Mutating a minibinder against a putative molybdenum carrier from Pseudomonas

Target sequence, possibly a single domain of the protein: MNIQRIISGGQAGVDRAALDFAIARQIPHGGWCPAGRRAADGVLDARYQLQETESSGYRQRTKRNVRDADATLIIYRDRLEGGSLLTRDLTIRHGKPLLCCR

Starting binder, 89 residues: DDDEAIWLIFEKYKGENITLPVGSAEIDDIEEVERVLEQVKKYKDSPVGKQMLRIIIGIFLALAKRKGNDELIDFVKRKSKEFEEEEEQ

Predicted starting complex, target first:
């Protein structure tokens, strides 16, 4: 497996750390974020090369990120719920490789 | 038990993009980081598993640095070094 690009929604925590890792290692990065470049801790820094969905909610950008990914990694705490649960279900539905860690 | 890693076989997979959602946003505890790394280490004998472990270690280092958590930074650096030494055999 060759990792040629890392995409995420830029959400605070592991989601954003993935983009930081990609930038630090000069791996191409991208992904979809909500309209307004929204995240739980404010507006996403311009360094993150993310496209905005029409919705300011998280559901649309999650669906697009799964659509655009060839494989998905999920790291979560406690329970798989919300966006992580949606991501897992969509990845499985698309028949794409998945690694899900707690 | 309920928190096990789910691993789909990628041996013939030629991935160009990886989605790194999502979900548990804030992992800032050495025990939590160690738990994730131990789950992925189960697959370290495969090329895919080695690649994923490298990526996950890198992600946790970036997260620790963003939080300014020196103890976590040092822990993740130690784990990274241990992994590299194991690969050298």

The site combined exposed strand backbone, hydrophobic side chains and a charged rim. The binder's second strand hydrogen-bonded to the target's Arg5, Ile7, Ala71 and Leu73, while its first paired with Leu98 and Cys100. Its second helix covered the target's Ala17, Ala18 and Leu73, and salt bridges reached the target's Asp20, Arg77 and Arg102.

All structures and binding effects here are a prediction model's presumably reasonable guesses, and none was measured. Each step mutated the current lead, initially the starting binder.

Step 1, P21N, scored above the start and became the current lead. Proline, which lacks a backbone NH, had only grazed the target from the second strand. Asn21 formed backbone hydrogen bonds with the target's Ala71 and Leu73, plus a hydrogen bond to Thr72. That backbone pairing had belonged to binder Thr19, so the strand apparently slid by two residues. Removing proline probably allowed this new register.

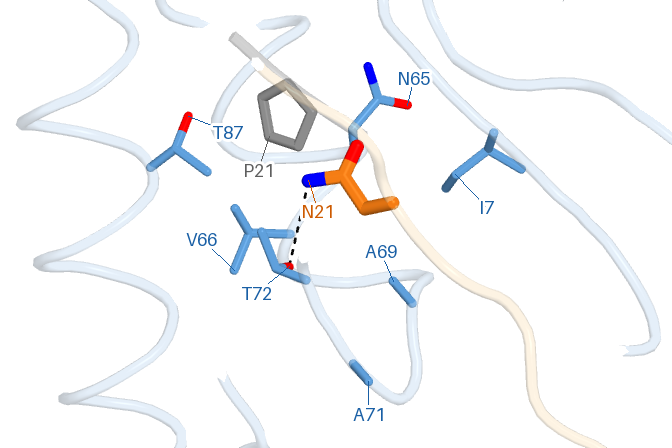
P21N near target Ile7, Asn65, Ala71 and Thr72, with the old side chain gray, the new one orange and target residues blue. Each close-up shows one of several predicted models, with close polar atoms joined by dashes; the discussion ignores those that don't recur across predictions.

Step 2 combined A5K and F10L, and computed binding held level, so neither was kept. Binder position 5 made no lasting contact in either form. In the loop after the first strand, Phe10 had reached the target's Met1, Ala71, Pro97, Leu98 and Leu99, whereas the smaller leucine retained only Pro97.

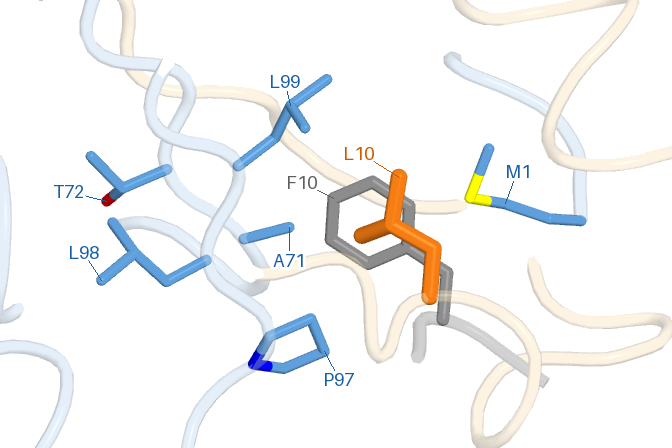
F10L with target Met1, Ala71, Pro97, Leu98 and Leu99.

Step 3 tried F10L alone, which scored alongside the current lead and was dropped. Leucine again touched only the target's Pro97, suggesting that the aromatic ring's wider reach was dispensable.

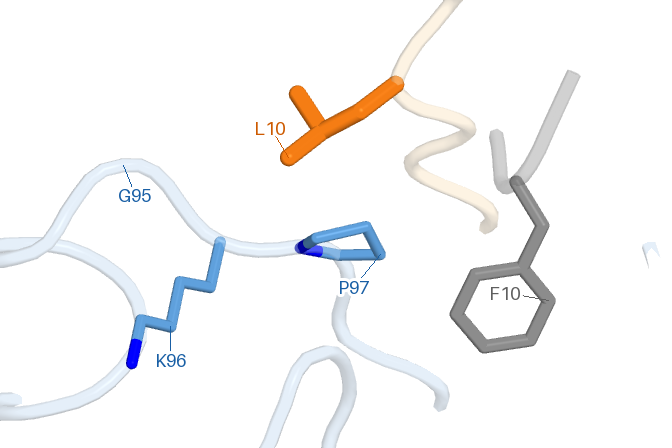
F10L beside target Gly95, Lys96 and Pro97.

With L20Y and S24A in step 4, the modelled interaction was about as strong as before, and the current lead stayed. On the second strand, tyrosine preserved the backbone bonds to the target's Arg5 and Ile7 while trading Thr72 and Leu73 for Ile6. Alanine gave up serine's side-chain bonding to the target's Asp15 but kept the backbone bond and gained Ile75. Preserved backbone pairing may explain the tolerance.

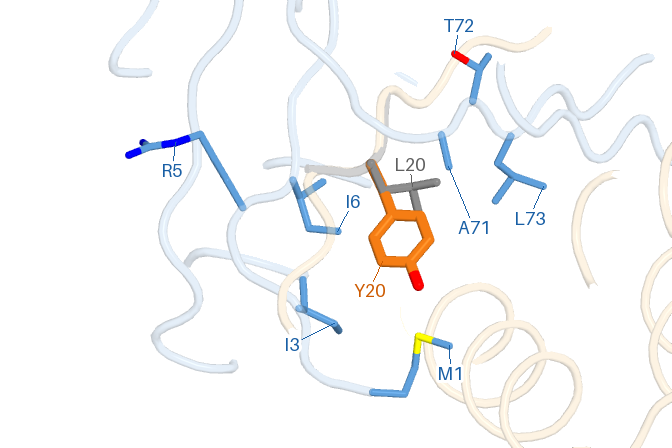
L20Y among target Ile3, Arg5, Ile6, Ala71 and Leu73.

Step 5, K14A, left computed binding essentially unchanged and was set aside. Lysine and alanine alike only brushed the target's Met1 from this loop position.

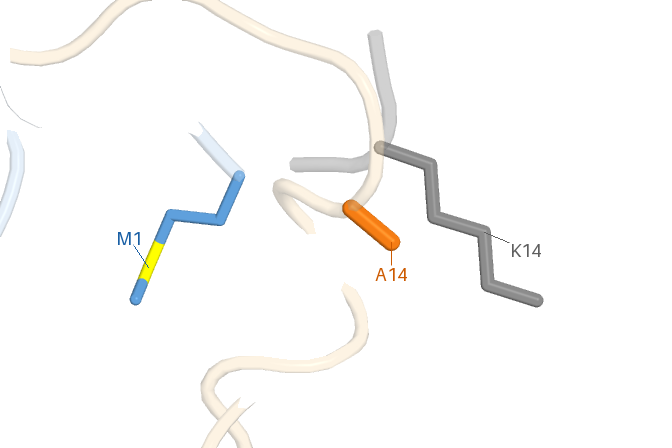
K14A next to target Met1.

K14Q, in step 6, also performed like the current lead in silico and was not retained. Glutamine had no persistent target contact, another sign that the side chain at binder position 14 mattered little.

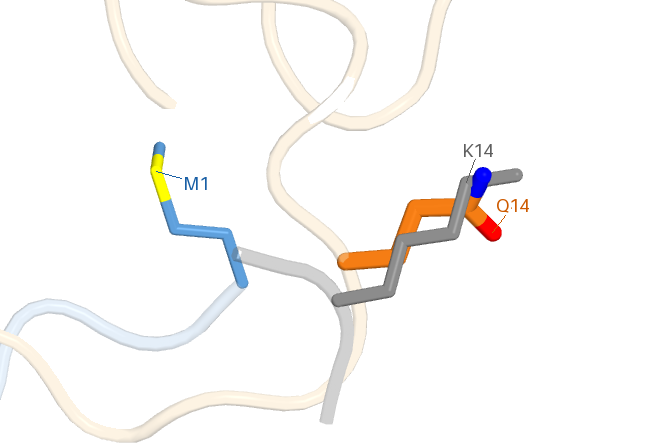
K14Q and target Met1.

Step 7 brought together K14A, G23I and S24G. Computed binding went up, and all three entered the current lead. Ile23 kept glycine's backbone bonds to the target's Leu73 and Ile75 and added side-chain contact with Asp15, Ile74, Gly83 and Thr87. Isoleucine suits strands and could fill space that glycine left empty. Gly24 retained just the backbone bond to the target's Asp15. Since K14A alone had been neutral, the gain probably came from the strand mutations, though their shares could not be separated.

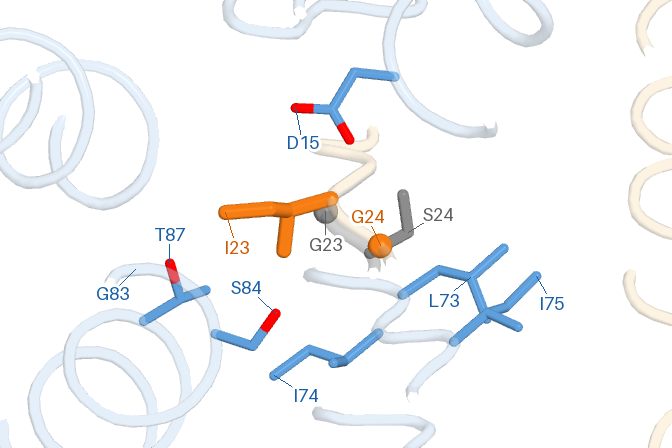
G23I and S24G with target Asp15, Leu73, Ile74, Ile75, Gly83 and Thr87.

In step 8, L8A, I18V and E32D scored level with the current lead and went no further. Ala8 lost the first strand's hold on the target's Leu98. Val18 reproduced isoleucine's contacts, including backbone bonds to the target's Asn2, Gln4 and Arg5, and Asp32 still formed the salt bridge from the first helix to the target's Arg77.

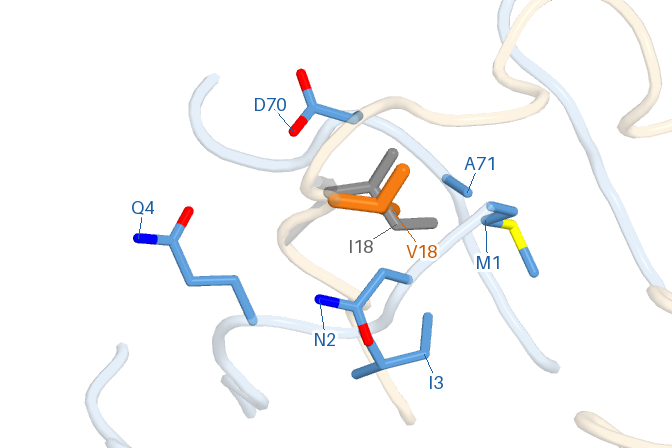
I18V near target Met1, Asn2, Ile3, Gln4 and Asp70.

Step 9 paired I6R with L63F, without moving computed binding or replacing the current lead. Arg6 exchanged a backbone bond to the target's Cys100 for contact with Ile92 and Leu98. On the second helix, Phe63 met the same target residues as leucine, Gly13 and Ala17, so its extra bulk found no new partner.

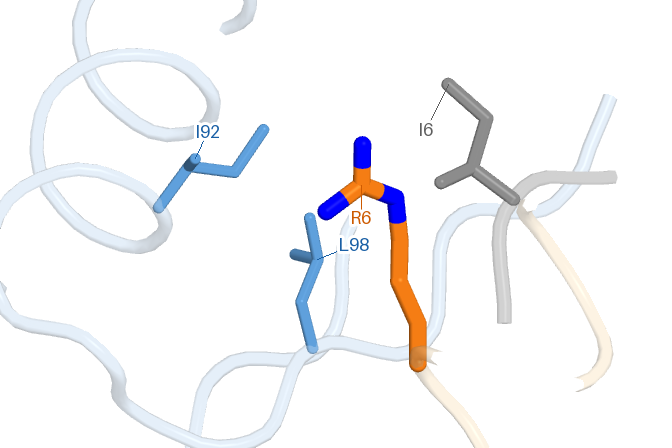
I6R beside target Ile92 and Leu98.

Step 10 introduced I23N, Q51S and I56V, which matched the current lead in silico and were discarded. Asn23 kept the backbone pairing and the target's Thr87, losing isoleucine's other contacts but hydrogen-bonding to Ser84. That bond may have compensated, so position 23 did not seem to require a hydrophobic residue. On the second helix, Ser51 drew back from the target's Met1, while Val56 still reached Leu73.

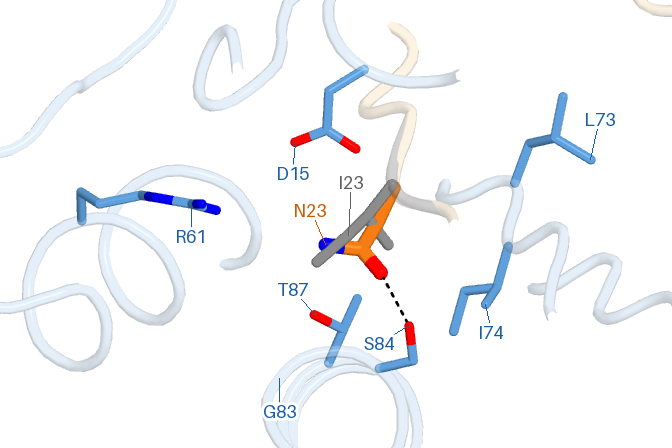
I23N with target Leu73, Ile74, Ser84 and Thr87.

For I6L, F10L and R35K in step 11, the modelled interaction grew neither stronger nor weaker, and none was adopted. Leu6 touched the target's Leu98 in place of bonding to Cys100, and Leu10 again held only Pro97. Lys35, like arginine, scarcely met the target's Arg102. The first strand's pairing again looked adjustable.

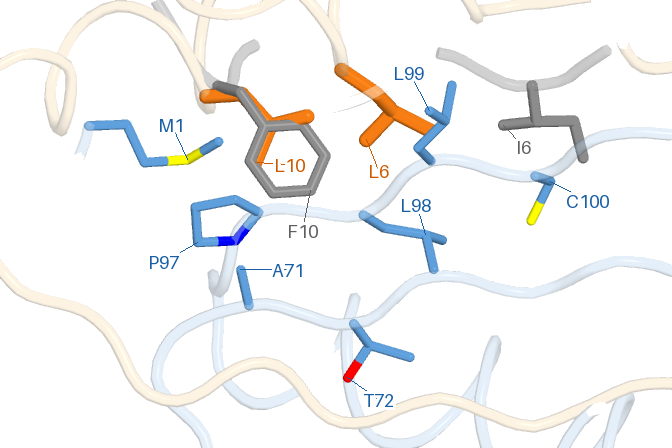
F10L and I6L near target Pro97, Leu98, Leu99 and Cys100.

Step 12, E32M with A62I, scored about the same as the current lead, which remained in place. Met32 lay against the target's Tyr76 and Arg77 but could not form a salt bridge. Binder Asp29 picked one up with Arg77, perhaps covering the loss. On the second helix, Ile62 added the target's Asp20 to alanine's contacts with Ala17 and Phe21.

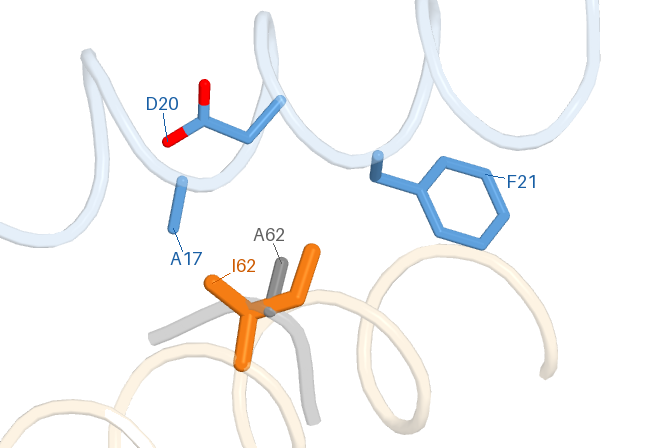
A62I facing target Ala17, Asp20 and Phe21.

Step 13 combined Y13F, V36W and L63V, which underperformed in silico and were rejected. From the first helix, Trp36 reached the target's Leu73, Ile74 and Ile75 as well as valine's partner, Cys101. However, Phe13 lost the target's Met1, and Val63 nearly let go of Gly13 and Ala17. Binder Ile59 and Ala62 also left the target's Phe21, and binder Glu32 approached the like-charged Asp78. Bulky tryptophan may have displaced the helices, or valine may have been too short, but neither was tested alone.

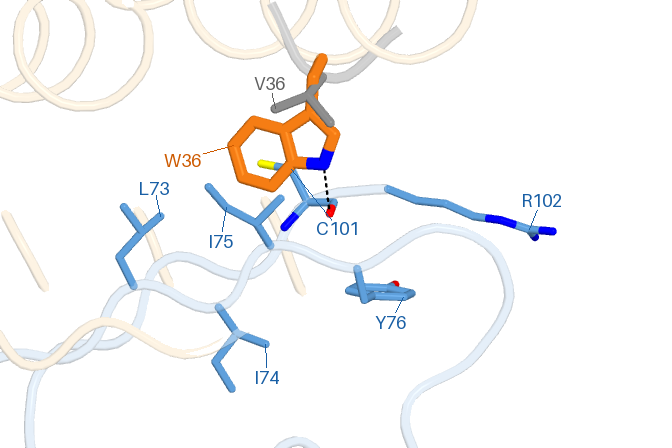
V36W among target Leu73, Ile74, Ile75 and Cys101.

Computed binding stayed flat with F60L and R66M in step 14, so both second-helix mutations were left behind. Leu60 no longer reached the target's Ile75. Met66 rested on the target's Arg16 and Ala17, giving up arginine's salt bridge to Asp20 and hydrogen bond to Tyr48. It also removed a positive charge near the target's Arg16 and Arg47, which may have offset those losses.

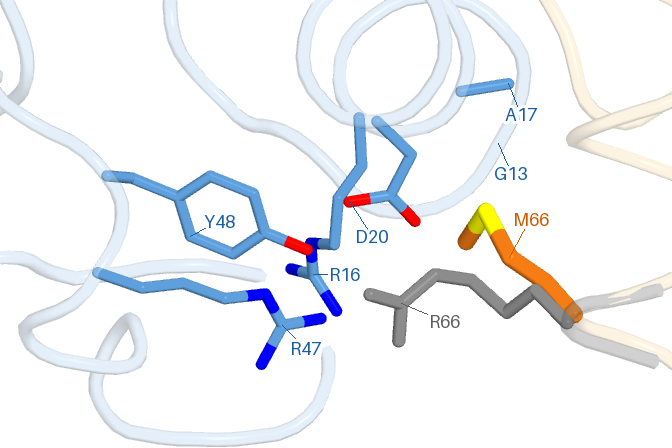
R66M with target Arg16, Ala17, Asp20, Arg47 and Tyr48.

Step 15 made L8K, A25S and E26K, scored on a par with the current lead, and was not carried forward. Lys8 lost the target's Leu98. In the loop after the second strand, Ser25 kept the backbone bond to the target's Ile75 and added a hydrogen bond to Arg77's backbone. Lys26 left the target's Gly13 and bonded to Arg77 through its own backbone, an interaction that needs no particular charge.

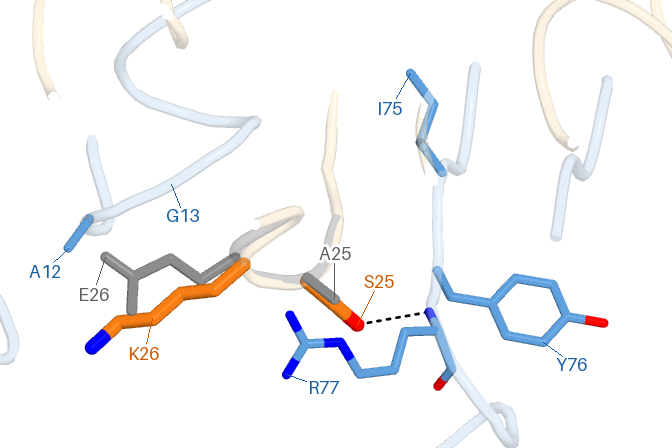
A25S and E26K near target Gly13, Ile75, Tyr76 and Arg77.

A5K and W7F, in step 16, made no real difference to the modelled interaction and were dropped. Neither new residue held a stable contact. Ala5 had only skimmed the target, and the first-strand contact between binder Trp7 and the target's Leu99 appeared expendable.

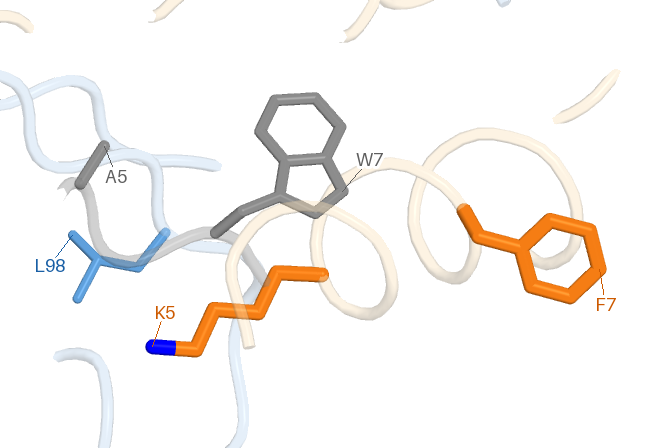
W7F and A5K with target Leu98.

Step 17 paired I9L with Y13L, which outperformed the current lead in silico and replaced it. In the loop between the strands, Leu9 settled against the target's Pro97, which isoleucine had hardly reached. Leu13 kept tyrosine's contacts with the target's Met1 and Pro97, and binder Asn21 regained a hydrogen bond to the target's Thr72. The leucines may have fitted this nonpolar patch better, but the contacts explain little, since Ile9 had also reached Pro97 in some neutral variants.

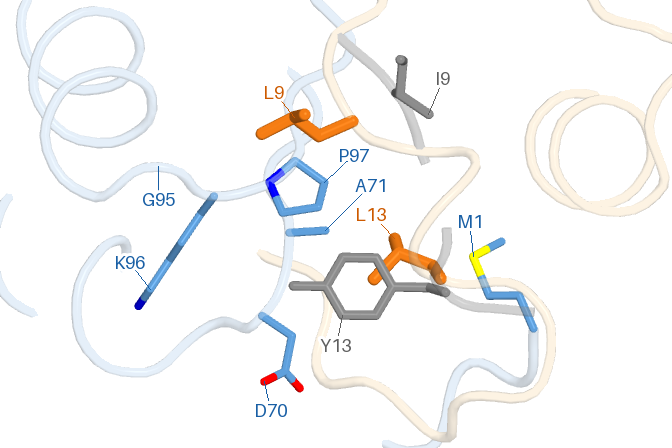
Y13L and I9L around target Met1, Ala71 and Pro97.

That design was the best overall, scoring far above the start with a confidently predicted interface. It carried I9L, Y13L, K14A, P21N, G23I and S24G.

Final sequence: DDDEAIWLLFEKLAGENITLNVIGAEIDDIEEVERVLEQVKKYKDSPVGKQMLRIIIGIFLALAKRKGNDELIDFVKRKSKEFEEEEEQ

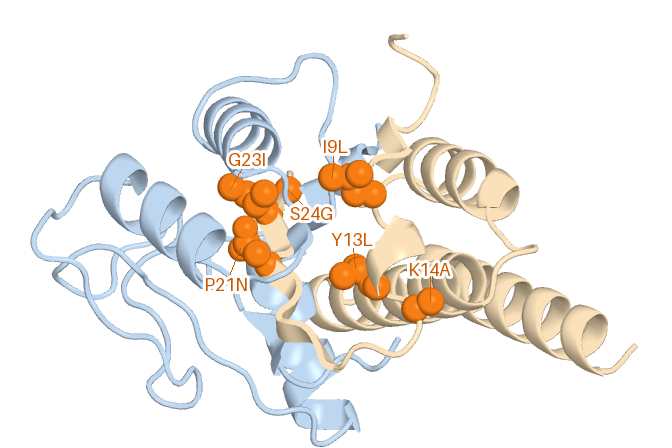
The final complex, with the target pale blue, the binder pale orange and side chains that differ from the start as orange spheres.

The predictions favor a binder built around an uninterrupted strand. Binder positions 18 to 25 carried the core pairing, with the target's Arg5 and Ile7 on one side and Ala71, Leu73 and Ile75 on the other. Position 21 needs a residue that can donate a backbone hydrogen bond, with asparagine favored over proline in the only gain traced to a single mutation. Isoleucine at 23 with glycine at 24 is the preferred combination nearby, although asparagine at 23 was tolerated.

Around that strand, the models favor leucines at binder positions 9 and 13 against the target's Pro97, and a hydrophobic helix face at 52, 56, 59 and 63 over the target's Leu73, Ala18 and Ala17. An acidic residue near the target's Arg77 suits the site, but the salt bridges from binder positions 32 and 66 were replaceable, and the substitutions tried at 5 to 8, 10 and 14 made little difference. The things to avoid are proline in the pairing strand and, more tentatively because they were only tried together, the combination of tryptophan at 36, valine at 63 and phenylalanine at 13.